The target is a DUF3990 domain-containing protein from Lachnospiraceae, possibly just one domain of it.

Target sequence (residues written without a prefix): MSKFKIKNTIYHGTIADIDNIDLTAGRGYKDFGKGFYLAYDKAQSIGIINKNYKIALKRKYSNITKNLYAFDTSQNELEKCKVKVFNSADIEWLDFILMCRKSSDTPHDFDVVIGPTADDDTSLCLNMYSEGVYGSVGSEEAKQTLLRNLEVENLGTQVFIGTKKGLSILCNKRRVDI

Starting antibody Fv (heavy chain H: and light chain L:, each numbered sequentially): VH: QVQLQESGPGLVKPSETLSLTCTVSGGPRSSSKRPWGWIRQPPGKGLEWIGSIDKDGETYYNPSLKSRVTISVDTSKNQFSLKMNSMTAADTAVYYCARLLKDDNSDDDDSTSFIALYWGQGTLVTVSS VL: QSALTQPPSVSGAPGQRVAISCTGSSANGENLKSAHWYQQLPRTAPKLLIYGNKHRPSGVPDRFSGSQSGTSASLVITGLQPEDEADYFCQSYDDSLELNVFGTGTKVTVL

Every structure and outcome here reflects how a computational model sees the interface, and none comes from a laboratory measurement.

Step 1. What does the substitution L:R56W, in CDR-L2, do to the starting design?

Prediction: Affinity is essentially unchanged. The arginine only grazes the target's Y134 and N149, while the tryptophan rests against R148. Elsewhere, the salt bridge from H:D109 to R59 disappears, so gain and loss may cancel. The starting design remains the reference, the best design so far, on which each step builds.

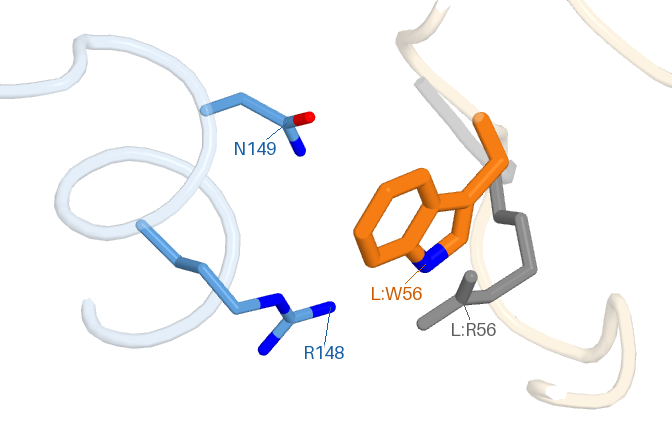
L:R56W beside R148 and N149, with the old side chain in gray, the new one in orange and target residues in blue. Here and below, any dashes link polar atoms that lie close in one sampled model; the text goes by what most predictions agree on, which may be fewer bonds.

Step 2. What about L:H55F, one position earlier in the same loop?

Prediction: This substitution is predicted to boost binding. The histidine lies against the target's N149 and hydrogen-bonds to it, whereas phenylalanine keeps only the packing. A nonpolar ring costs less to remove from water, which may outweigh the missing bond. The design with L:F55 becomes the reference.

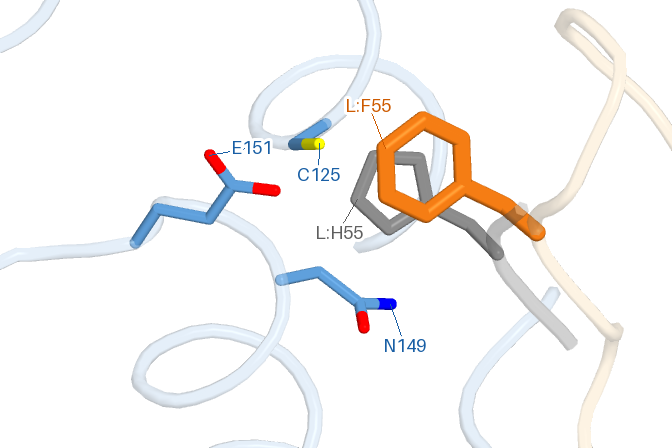
L:H55F with the target's C125, N149 and E151.

Step 3. How does H:D104E in CDR-H3 fare together with L:S58V in CDR-L2?

Prediction: Affinity is lower. H:D104 hardly reaches the target's S123, while the longer glutamate meets T122 and L124 and hydrogen-bonds to N127. Valine keeps the serine's backbone hydrogen bond to V133 and its contact with Y134, and adds packing against V133. These added contacts do not explain the decline, and both substitutions are dropped.

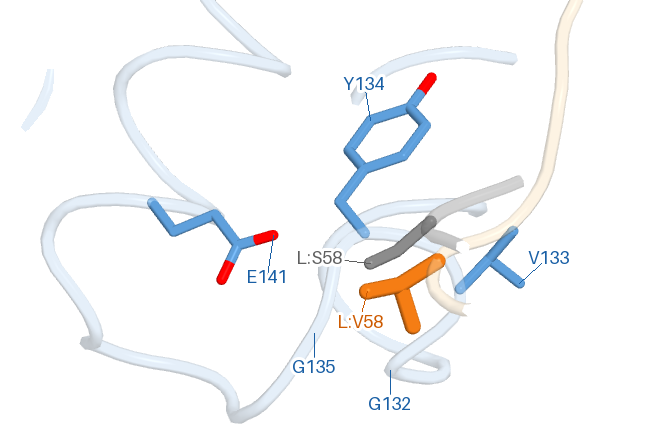
L:S58V near the target's G132, V133, Y134, G135 and E141.

Step 4. And L:S58V on its own?

Prediction: It is predicted to diminish binding, so it could account for the previous result. The backbone bond to V133 again survives, and valine touches both V133 and Y134. Perhaps a small polar side chain fits better where the two backbones come this close. The reference keeps its serine.

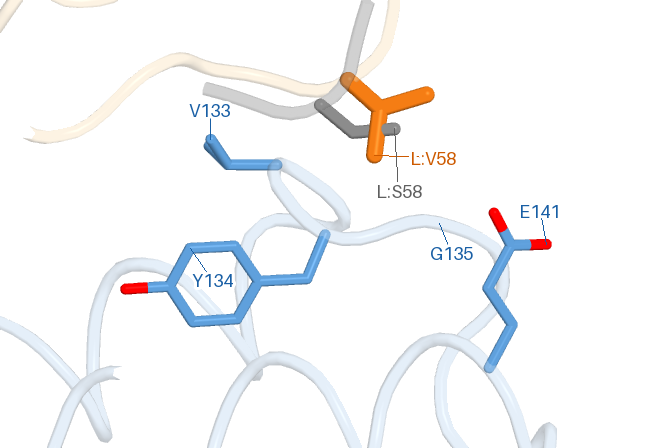
L:S58V alongside the target's V133, Y134, G135 and E141.

Step 5. What happens when H:L101G removes a side chain from CDR-H3?

Prediction: Affinity stays about level. Leucine covers L124, N127 and M128 on a target helix, while glycine only brushes M128, and H:I115 also loses touch with L124. Meanwhile L:F55 reaches D121, H:Y118 hydrogen-bonds to the backbone of G132, and L:R56 forms a backbone hydrogen bond with N149. This rearrangement may make up for the lost packing. The reference is unchanged.

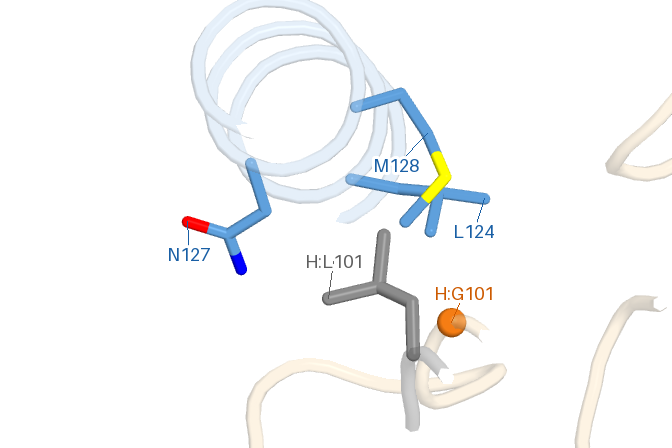
H:L101G facing the target's L124, N127 and M128.

Step 6. What is the effect of H:I115K, further along CDR-H3?

Prediction: Affinity is much lower. Isoleucine sits against the target's hydrophobic L124 and M128, and with lysine the model cannot place the antibody reliably. The likely reason is the cost of burying a charge against nonpolar side chains. H:I115 stays.

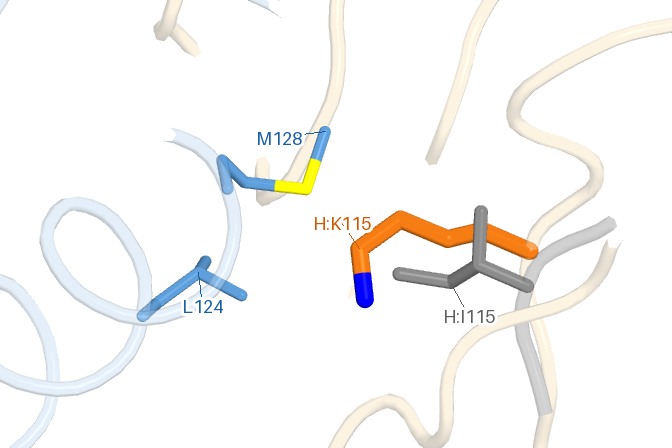
H:I115K with the target's L124 and M128.

Step 7. What comes of pairing H:N105Y in CDR-H3 with L:S58R?

Prediction: The pair is predicted to diminish binding. The asparagine only skims the target's L124, and tyrosine finds no lasting partner. L:R58 preserves the serine's contacts with V133 and Y134 and adds a salt bridge to E141. Exposed salt bridges often yield little because water competes for both charges, but either substitution could be responsible for the decline. Neither is kept.

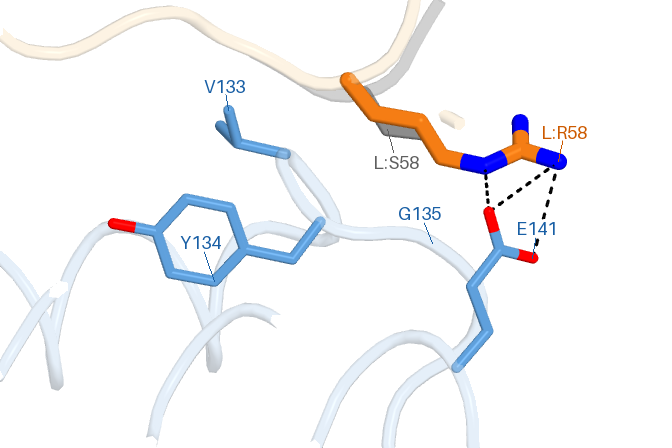
L:S58R near the target's V133, Y134, G135 and E141.

Step 8. How does the design respond to H:R34Y in CDR-H1 plus L:F55A?

Prediction: Affinity falls steeply. H:R34 forms a salt bridge with the target's E131, which the uncharged tyrosine scarcely touches. Alanine at L:55 gives up the ring's contact with N149 and makes no stable replacement, and H:L117 loses M128. With both charge pairing and packing gone, the cost cannot be assigned to one substitution. The reference stands.

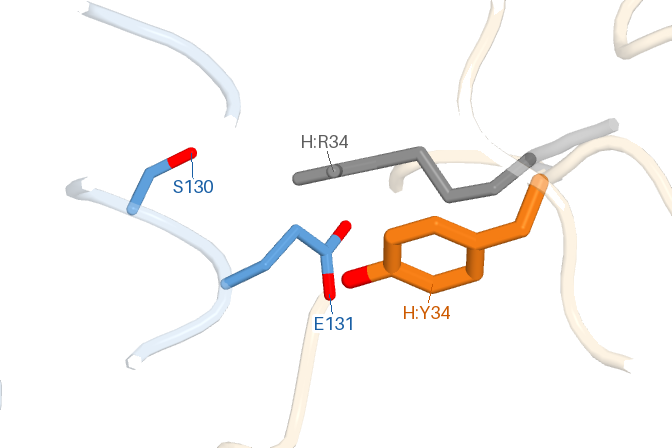
H:R34Y beside the target's S130 and E131.

Step 9. What do H:D108S and H:L117I, both in CDR-H3, do together?

Prediction: Affinity is higher. Serine gives up the aspartate's salt bridge to K58 and has no regular target contact. Isoleucine touches the same M128, E131 and V133 as leucine, while H:L101 and H:Y118 gain packing against E131. The differently branched side chain may seat the loop more snugly, though neither substitution is tested alone. Both enter the new reference.

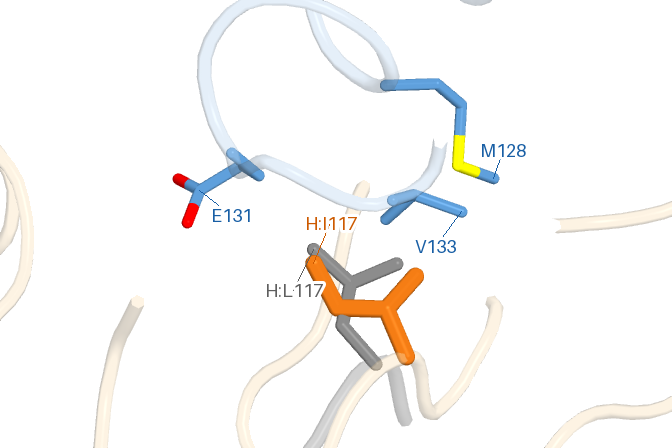
H:L117I with the target's M128, E131 and V133.

Step 10. What if H:I115L is combined with L:S58I?

Prediction: The combination is predicted to diminish binding. Leucine at H:115 meets L124 and M128 just as isoleucine does. L:I58 retains the backbone bond and spreads beyond Y134 to V133, G135 and E141. Every design with a larger residue at L:58 has fared worse, which suggests a preference for serine, although H:L115 may contribute here. Both are set aside.

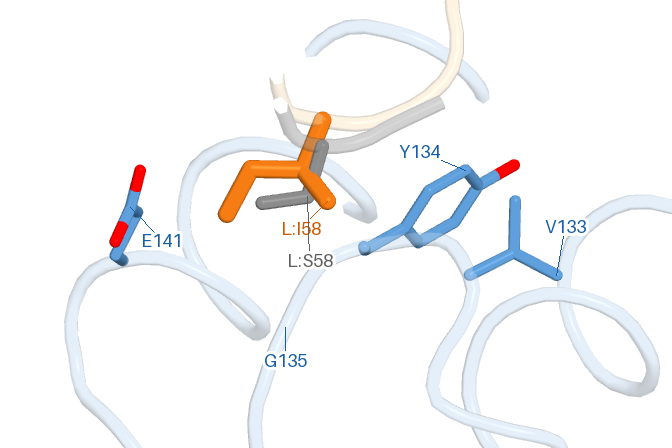
L:S58I alongside the target's V133, Y134, G135 and E141.

Step 11. Where do H:L101K and H:I117W, both in CDR-H3, leave the design?

Prediction: Affinity is far lower, and no dependable bound arrangement emerges. In the reference, H:L101 covers L124, N127, M128 and E131, and H:I117 covers M128, E131 and V133. Since glycine is tolerated at H:101, losing leucine seems an insufficient explanation. A charge near the hydrophobic patch, an oversized ring, or both are more plausible causes. The reference holds.

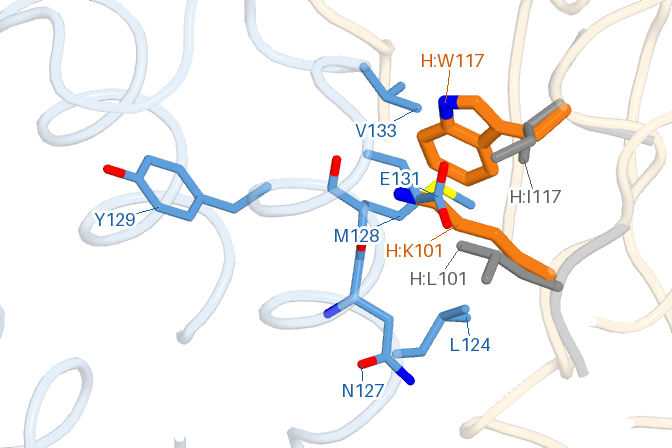
H:L101K and H:I117W laid onto the earlier design's pose, with the target's L124, N127, M128, Y129, E131 and V133.

Step 12. What follows from H:R99Y with H:I115R, again in CDR-H3?

Prediction: Together they are predicted to diminish binding sharply. The model settles on no clear placement, so the new contacts are unknown. Tyrosine cannot reproduce the salt bridge from H:R99 to E131, and arginine puts a charge where H:I115 meets L124 and M128. The resemblance to H:I115K suggests that this charge could be enough, leaving the importance of H:R99 unresolved. Neither substitution is carried forward.

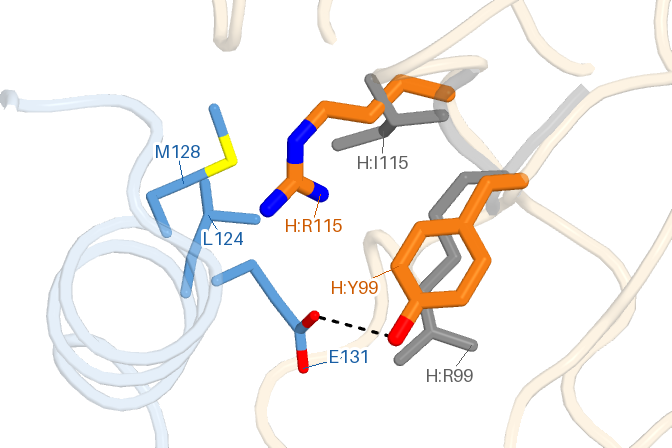
H:I115R and H:R99Y near the target's L124, M128 and E131.

Step 13. How do H:R34Q in CDR-H1 and H:D109I in CDR-H3 compare with the reference?

Prediction: Affinity is much the same. Glutamine loses the arginine's salt bridge to E131 and hydrogen bond to N127, keeping only a faint touch on N127. Isoleucine trades the aspartate's salt bridge with K58 for packing against R59, and L:S58 gains a hydrogen bond to E141. The lost bridges seem dispensable in this combination, perhaps partly because H:R99 is still available to E131. The reference is retained.

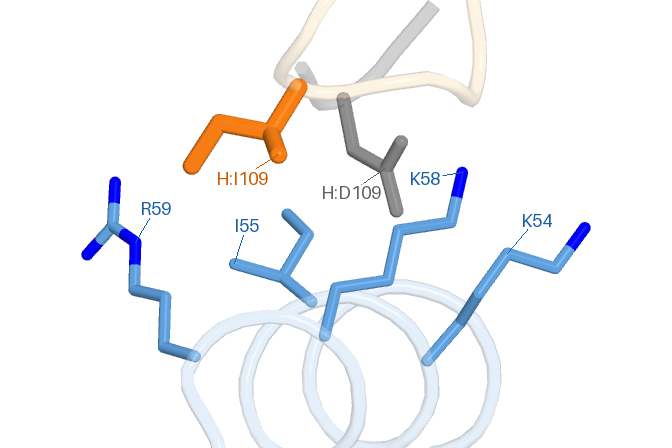
H:D109I beside the target's K54, I55, K58 and R59.

Step 14. What is the result of H:Y118W in CDR-H3 with L:Y51F in the light-chain framework?

Prediction: The pair is predicted to boost binding. H:Y118 hydrogen-bonds to the backbone of E131 and V133; tryptophan keeps the bond to E131 and shifts its packing from E131 to G132 and V133. L:F51 loses the tyrosine's hydrogen bond to Y134 but still lies against L124, M128 and Y134, now joined by C125. L:F55 gains D121 and C125, while H:L101 lets go of L124 and E131, and H:I117 of V133. The aromatic rings may now fit the nonpolar surface more closely. This design becomes the reference.

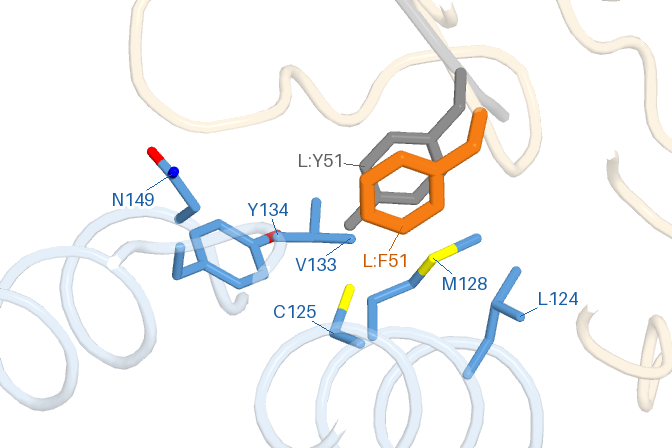
L:Y51F among the target's L124, C125, M128, V133, Y134 and N149.

Step 15. What happens if L:F51Y restores the tyrosine while H:W118 stays?

Prediction: Affinity is lower. The hydrogen bond to Y134 returns, but L:51 loses C125, and L:F55 shifts from D121 and C125 back to N149. H:L101 regains L124 and H:I117 regains V133, evidently without making up the difference. This isolates a benefit of phenylalanine at L:51, probably because a hydroxyl hinders close packing near C125. L:F51 is kept.

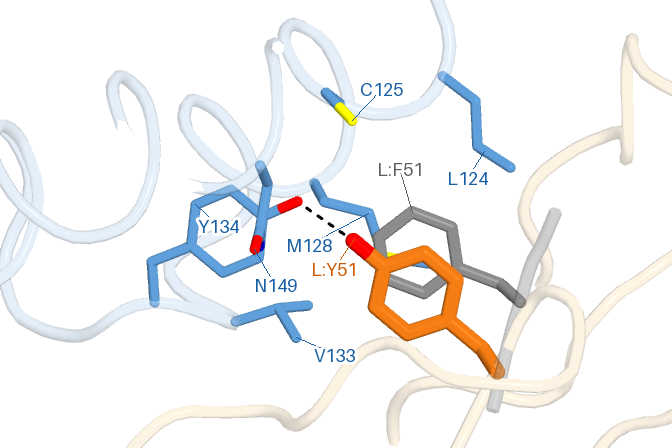
L:F51Y among the target's L124, C125, M128, V133, Y134 and N149.

The best design overall comes from step 14 and carries H:D108S, H:L117I, H:Y118W, L:Y51F and L:H55F. Its predicted affinity is much higher than that of the starting design, and its interface is modelled with moderate confidence.

Final sequence: VH: QVQLQESGPGLVKPSETLSLTCTVSGGPRSSSKRPWGWIRQPPGKGLEWIGSIDKDGETYYNPSLKSRVTISVDTSKNQFSLKMNSMTAADTAVYYCARLLKDDNSDSDDSTSFIAIWWGQGTLVTVSS VL: QSALTQPPSVSGAPGQRVAISCTGSSANGENLKSAHWYQQLPRTAPKLLIFGNKFRPSGVPDRFSGSQSGTSASLVITGLQPEDEADYFCQSYDDSLELNVFGTGTKVTVL

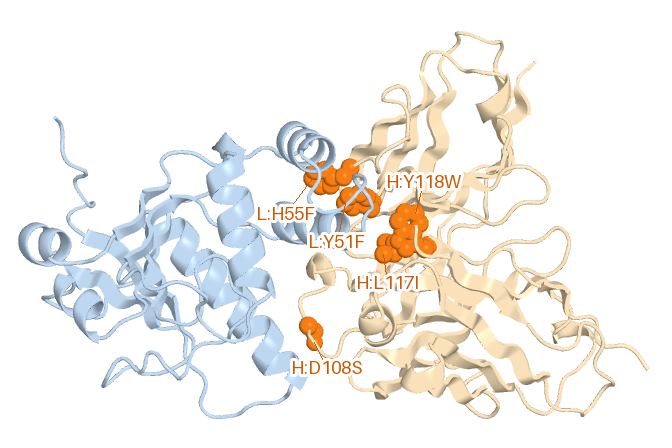
The whole final complex, with the target in pale blue, the antibody in pale orange and the side chains that differ from the start as orange spheres.

What does this target want from a binder? The predictions favor nonpolar coverage of the helical patch at L124, C125 and M128 and the adjoining loop at V133 and Y134. Phenylalanine suits L:51 and L:55, even at the expense of hydrogen bonds, and isoleucine suits H:115. Isoleucine at H:117 and tryptophan at H:118 belong to the favored design, though each arrives with another substitution. L:58 appears best left as a small serine, its backbone bonded to V133.

Around this core, H:R34 and H:R99 pair with E131, H:D109 with R59 and L:K54 with E151, but those at H:34 and H:109 look replaceable. The predictions argue against positive charge at H:115, larger side chains at L:58, a hydroxyl on the ring at L:51, and lysine at H:101 combined with tryptophan at H:117. They favor a close nonpolar fit over simply adding hydrogen bonds or salt bridges.